Nanobody variants against the PUA domain of a Thermoplasma volcanium pseudouridine synthase

A loop leucine of the target, touched by both CDR1 and CDR3 of the starting nanobody, marks this site on the PUA domain of probable tRNA pseudouridine synthase B from Thermoplasma volcanium. All structures and binding effects here are computed, so they are plausible estimates rather than measurements.

Target sequence: YPKIVAKKSAVENIAHGSDLYVGGVKLIDGNFQKGDRVCVLSEDNELLGTGIARCDSSNLFMKVVDFDHIFVEAKHG

Starting nanobody: QVQLVETGGGLVQPGGSLRLSCTASGFTEKTLNLYWVRQAPGKGLEWLSGINVKDGTTSYARSVKGRFTISRDNAKNTLYLQMNSLQPDDTAVYFCVKVVYNPSTGIYRLYWGQGTQVTVSS

Numbering is sequential along each chain and follows no antibody scheme. Each trial makes one swap in the binder and is compared with the parent sequence, the best design up to that point.

Trial 1 is Gly106→Asn in CDR3, where the glycine shares a backbone hydrogen bond with target Gly30. This variant is predicted to be a stronger binder than the parent sequence and is carried forward. The asparagine keeps that bond and adds one to target Asn31, which probably accounts for the gain.

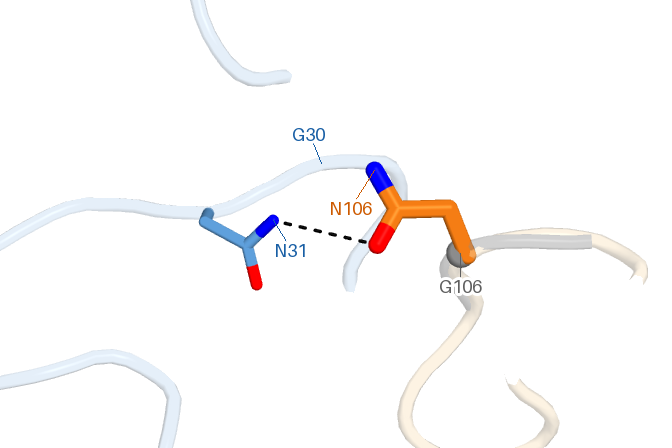
Gly106→Asn beside target Gly30 and Asn31, with the old residue in gray, the new one in orange and target residues in blue. The close-ups each come from a single predicted structure, whose polar contacts are dashed; the discussion ignores those that don't recur across predictions.

Trial 2, Asn106→Gln, lengthens the amide side chain that bonds to target Asn31. The swap disfavors binding in the model, so Asn106 stays. Glutamine holds the backbone link to target Gly30 but loses the Asn31 bond, suggesting that the extra methylene puts its amide out of position.

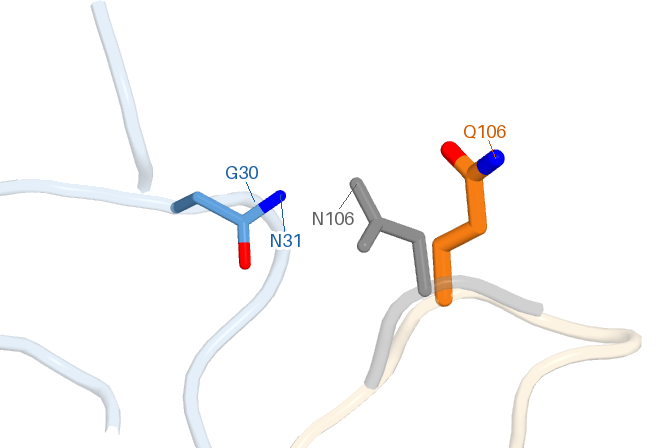
Asn106→Gln beside target Gly30 and Asn31.

Trial 3, Asn33→Gly, removes a CDR1 side chain that hydrogen-bonds to target Asn59. The predicted interaction is essentially undisturbed, and the parent sequence keeps Asn33. Glycine makes no lasting contact, so that bond alone seems to be worth little here, perhaps because water can replace it.

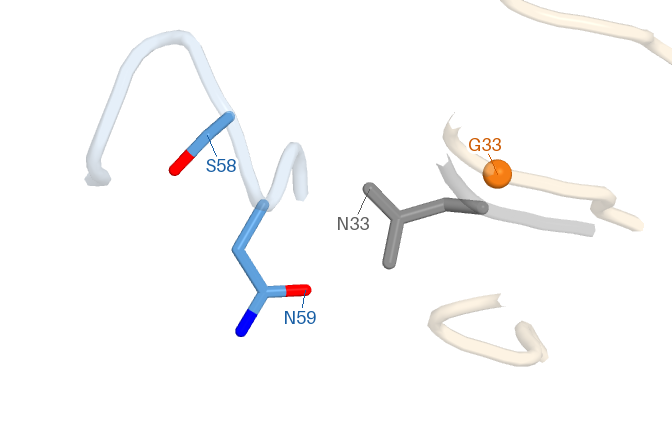
Asn33→Gly near target Ser58 and Asn59.

Trial 4 is Val99→Leu, at a CDR3 position with no consistent target contact. Predicted affinity is higher, and the swap is kept. Leucine rests against target Ser58 and Leu60, so its longer reach likely fills space that valine leaves open.

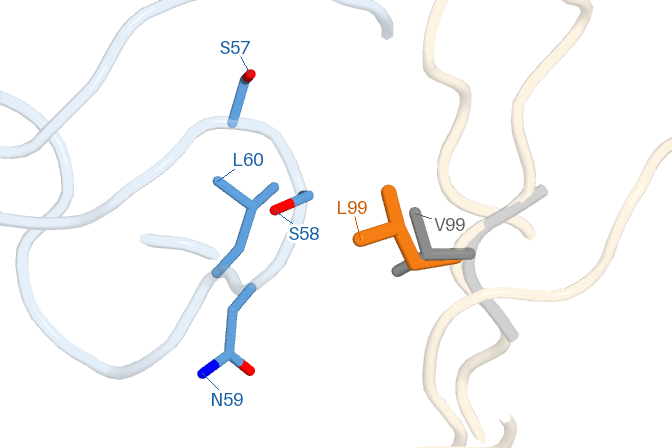
Val99→Leu beside the target loop from Ser57 to Leu60.

Trial 5, Tyr35→Leu, replaces a CDR1 ring that lies against target Leu60 and hydrogen-bonds to its backbone. The variant is expected to bind better and becomes the parent sequence. Leucine only grazes target Val22 and Leu60, but binder Asn33 now bonds to the Leu60 backbone and binder Asn52 meets target Asn59. Binder Leu110 loses its backbone bond to target Lys26. The benefit may come from letting the neighbors settle against the target loop.

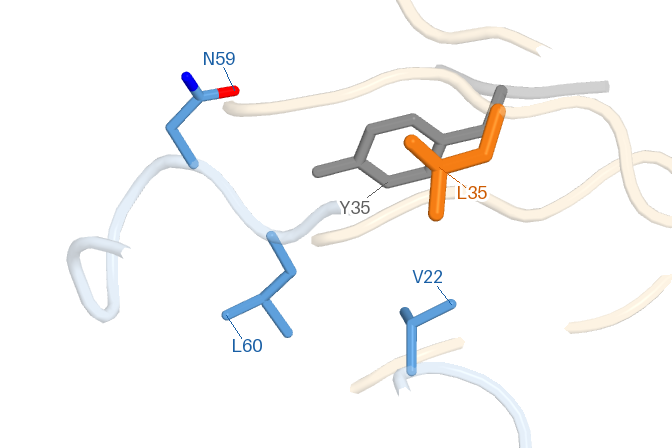
Tyr35→Leu near target Val22, Asn59 and Leu60.

Trial 6 is Ile107→Asp in CDR3, where isoleucine sits against target Leu27. This variant is modelled as a far weaker binder and is dropped. Aspartate still touches Leu27, and placing a charge against that nonpolar strand residue is probably costly. Contacts from binder Asn52 to target Asn59 and from binder Trp112 to target Lys7 also disappear.

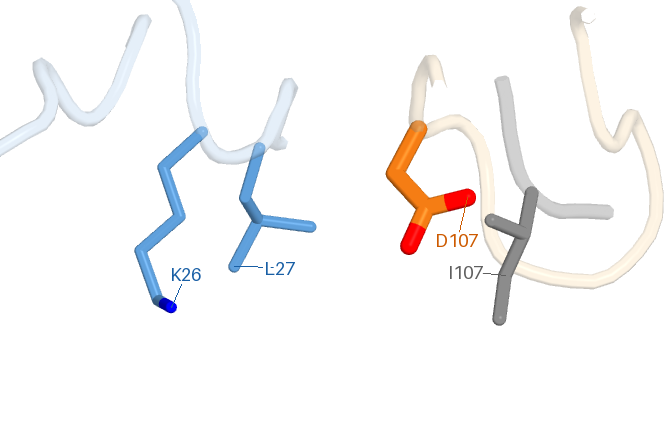
Ile107→Asp near target Lys26 and Leu27, with the old binder overlaid on the new pose.

Trial 7, Asn33→His, changes a residue that now bonds to both target Asn59 and the Leu60 backbone. The swap is predicted to disfavor binding, and Asn33 stays. Histidine makes both bonds and also leans on Leu60, while binder Asn52 parts from target Asn59. These contacts do not clearly explain the decline.

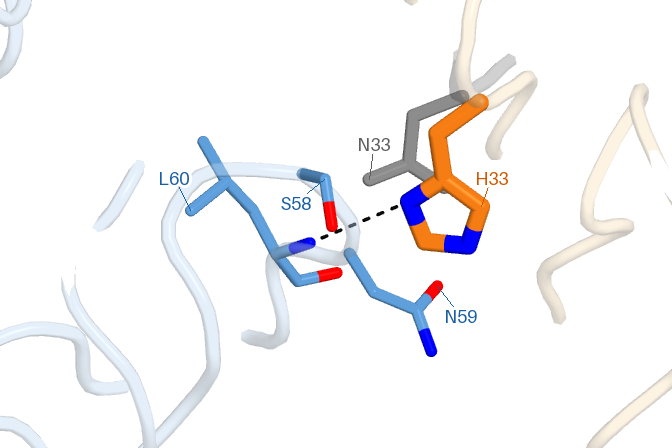
Asn33→His beside target Ser58, Asn59 and Leu60.

Trial 8 is Leu110→Tyr in CDR3, where leucine nestles against target Val25 and Leu60. With this swap the computed interaction is severely undermined, so Leu110 stays. The model cannot place the variant reliably, which leaves its contacts unknown. The larger, hydroxyl-bearing ring may simply not fit this nonpolar patch.

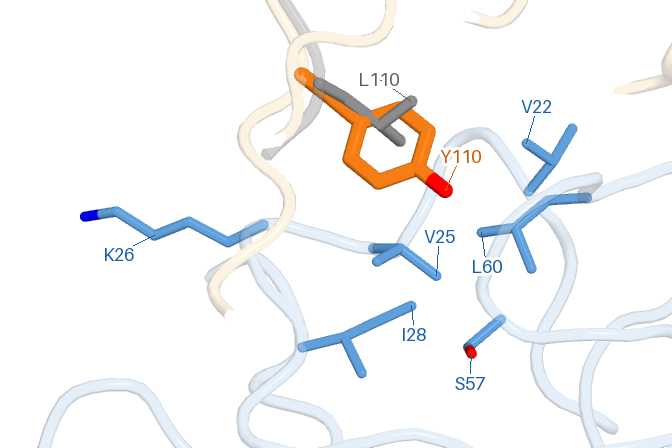
Leu110→Tyr among target Val22, Val25, Lys26, Ile28, Ser57 and Leu60.

Trial 9, Leu32→Val, shortens a CDR1 side chain that touches target Ser58. Predicted affinity is much higher, and Val32 joins the parent sequence. Valine still touches Ser58, and binder Asn33 now does too. Binder Trp47 gains a hydrogen bond to the target Leu60 backbone, and binder Ser59 meets target Phe61, while some framework contacts with target Lys7, Val22 and Gly23 are lost. The smaller side chain plausibly lets the binder sit closer to the target loop around Leu60.

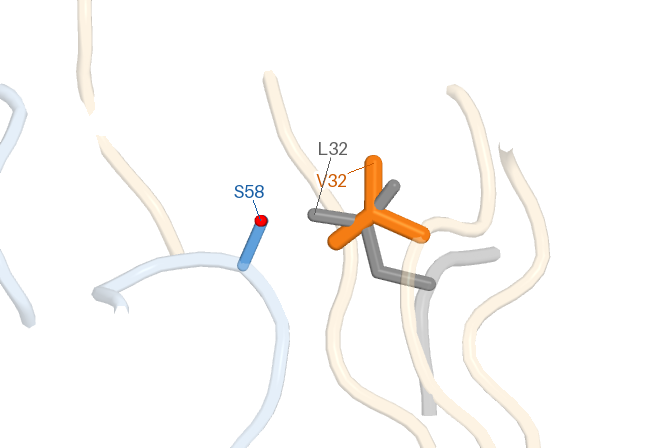
Leu32→Val beside target Ser58.

Trial 10, Leu99→His, alters the CDR3 residue resting on target Ser58 and Leu60. The variant is expected to bind much worse and is set aside. Histidine keeps both contacts and bonds to the target Ser57 backbone, but the contacts that arrived with Val32 vanish. The polar ring may shift the binder at a cost that its new bond cannot repay.

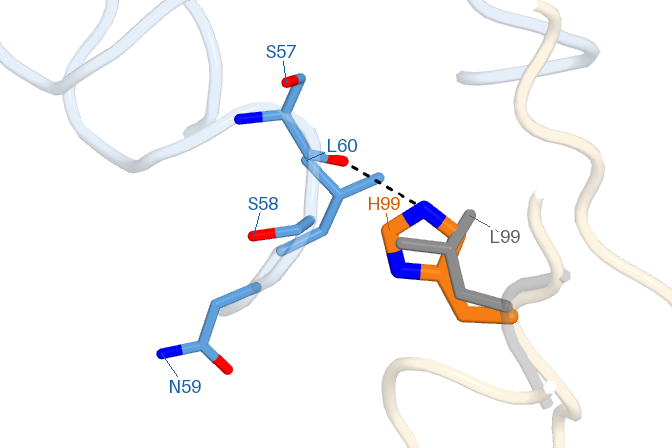
Leu99→His beside the target loop from Ser57 to Leu60.

Trial 11, Leu110→Gln, puts an amide in place of the leucine on target Val25 and Leu60. This variant is predicted to be a far weaker binder and is not kept. The nanobody docks differently, with glutamine touching target Gly23 and bonding to its backbone. Together with the tyrosine result, this suggests that the patch needs a nonpolar side chain of about leucine's size.

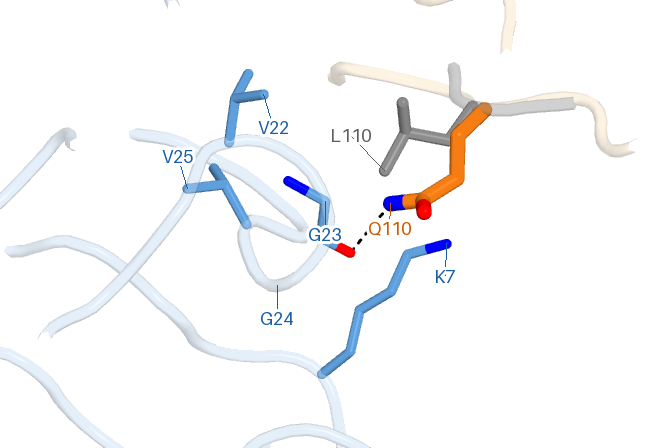
Leu110→Gln near target Lys7 and Val22 to Val25, with the old binder overlaid on the new pose.

Trial 12 repeats Asn33→Gly in the current parent sequence, where the asparagine touches target Ser58 and bonds to Asn59 and the Leu60 backbone. The swap strongly disfavors binding in the model, so Asn33 stays. Glycine holds none of these contacts, and binder Trp47 loses its bond to target Leu60 as binder Ser59 leaves target Phe61. A swap that is neutral in trial 3 is probably costly here because the intervening changes give Asn33 more to do.

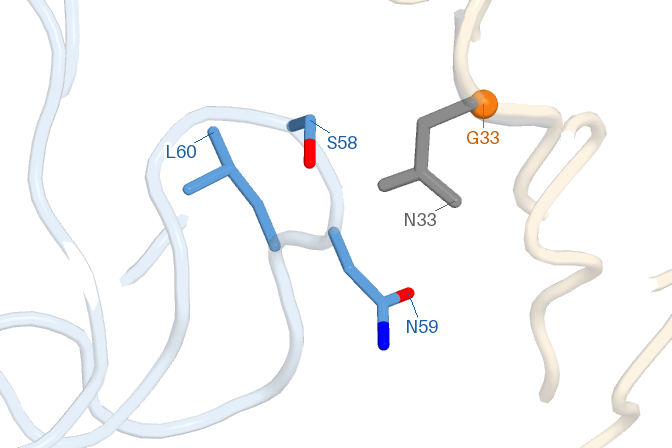
Asn33→Gly near target Ser58, Asn59 and Leu60.

Trial 13 is Leu35→Phe, where leucine lightly brushes target Val22 and Leu60. The variant is expected to bind about the same, and Leu35 stays. Phenylalanine meets both residues more fully, while binder Asn33 loses touch with target Ser58. Since a ring is tolerated, the earlier tyrosine's drawback may be its hydroxyl, although the two comparisons use different backgrounds.

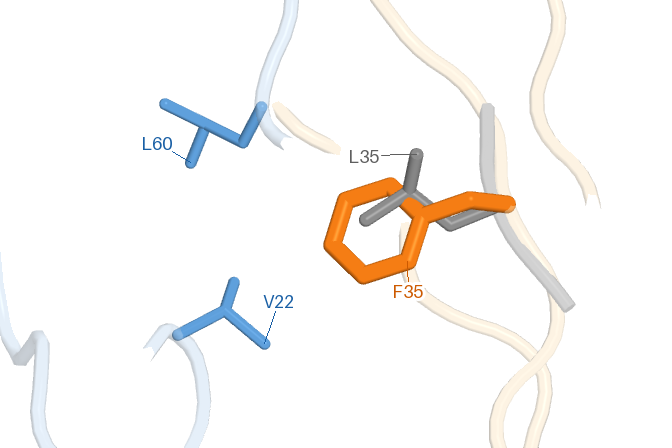
Leu35→Phe beside target Val22 and Leu60.

Trial 14, Asn33→Pro, replaces the asparagine spanning target Ser58, Asn59 and Leu60. The modelled interaction is badly undermined, and the swap is dropped. Proline finds no stable contact, and binder Val32 also leaves target Ser58. Proline cannot donate a hydrogen bond and restricts the backbone, so it likely both removes bonds and distorts CDR1.

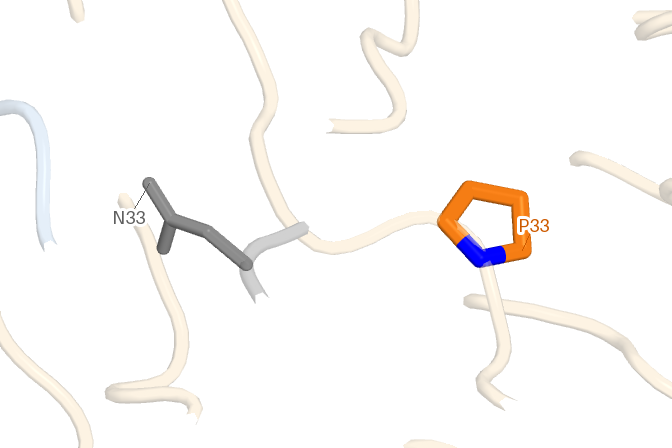
Asn33→Pro with the old binder overlaid on the new pose and no target residue near enough to draw.

Trial 15 is Tyr108→Ile in CDR3. The tyrosine lies against target Ile28, Asn31, Ser57 and Ser58, hydrogen-bonds to Asn31 and Ser57, and pairs its backbone with that of Ile28. Predicted affinity is much lower, so Tyr108 stays. Isoleucine retains the backbone pairing and touches both serines, but it loses the other hydrogen bonds and the packing against Ile28 and Asn31. It apparently cannot bridge the two target loops.

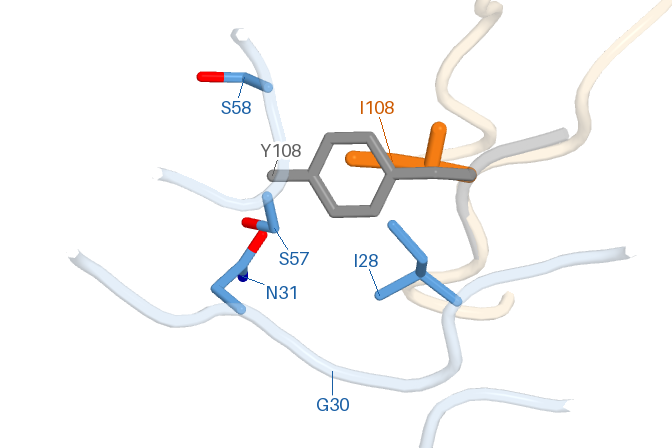
Tyr108→Ile among target Ile28, Gly30, Asn31, Ser57 and Ser58.

Trial 16, Val32→Pro, changes the CDR1 residue next to target Ser58. This variant is computed to be a far weaker binder and is discarded. Neither proline nor binder Asn33 maintains contact with Ser58, and binder Trp47 loses its bond to the target Leu60 backbone. As at position 33, proline probably bends CDR1 out of its fitting shape.

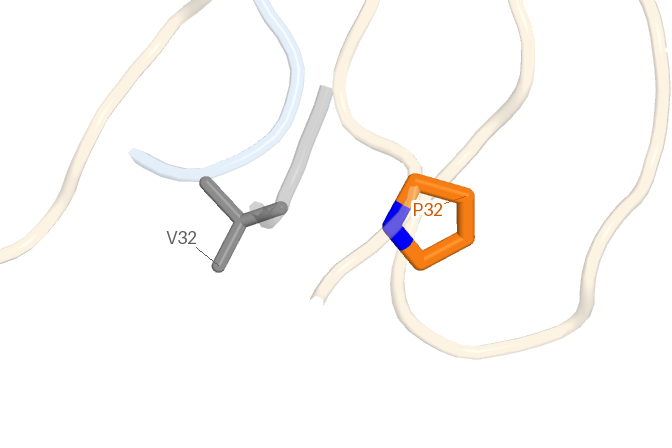
Val32→Pro with the old binder overlaid on the new pose and no target residue near enough to draw.

Trial 17, Tyr108→Asn, puts a small amide in place of the ring that spans target Ile28, Asn31, Ser57 and Ser58. The swap is predicted to disfavor binding, and Tyr108 stays. Asparagine keeps the backbone pairing with Ile28 and bonds to target Asn31 and the Gly30 backbone, but the ring's packing is gone. The loss is milder than with isoleucine, suggesting that hydrogen bonding matters here alongside packing.

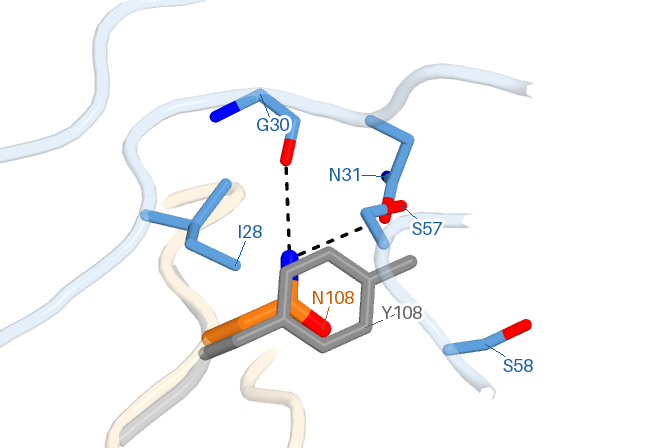
Tyr108→Asn among target Ile28, Gly30, Asn31, Ser57 and Ser58.

The top-ranked design is the trial 9 variant, which carries Leu32→Val, Tyr35→Leu, Val99→Leu and Gly106→Asn. It is predicted to bind far better than the starting nanobody, and its interface is modelled with confidence.

Final sequence: QVQLVETGGGLVQPGGSLRLSCTASGFTEKTVNLLWVRQAPGKGLEWLSGINVKDGTTSYARSVKGRFTISRDNAKNTLYLQMNSLQPDDTAVYFCVKLVYNPSTNIYRLYWGQGTQVTVSS

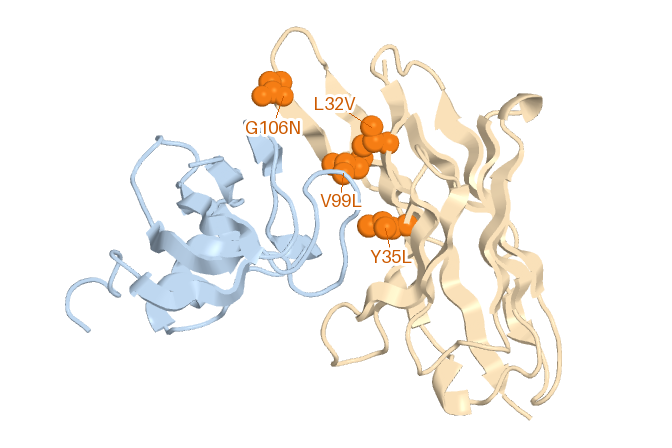
The whole final complex, with the target in pale blue, the binder in pale orange and the side chains that differ from the start as orange spheres.

The predictions favor a binder that holds two stretches of this target together. Along target Val25 to Asn31, CDR3 supplies backbone hydrogen bonds and closely matched side chains. The preferred binder residues are a short amide at 106 for target Asn31, a nonpolar isoleucine at 107 for target Leu27, a tyrosine at 108 that both packs and hydrogen-bonds, and a leucine at 110 for target Val25 and Leu60.

Along target Ser57 to Met62, the predictions favor a compact valine at binder position 32, a hydrogen-bonding asparagine at 33 and a leucine at 99, with either leucine or phenylalanine at 35. Binder Trp47 also lies on this loop, though no swap tests it. The binder changes to avoid are proline at 32 or 33, histidine at 33 or 99, glutamine at 106, a negative charge at 107, isoleucine or asparagine at 108, and tyrosine or glutamine at 110. Glycine at 33 is also disfavored once the asparagine there is fully engaged with the target loop.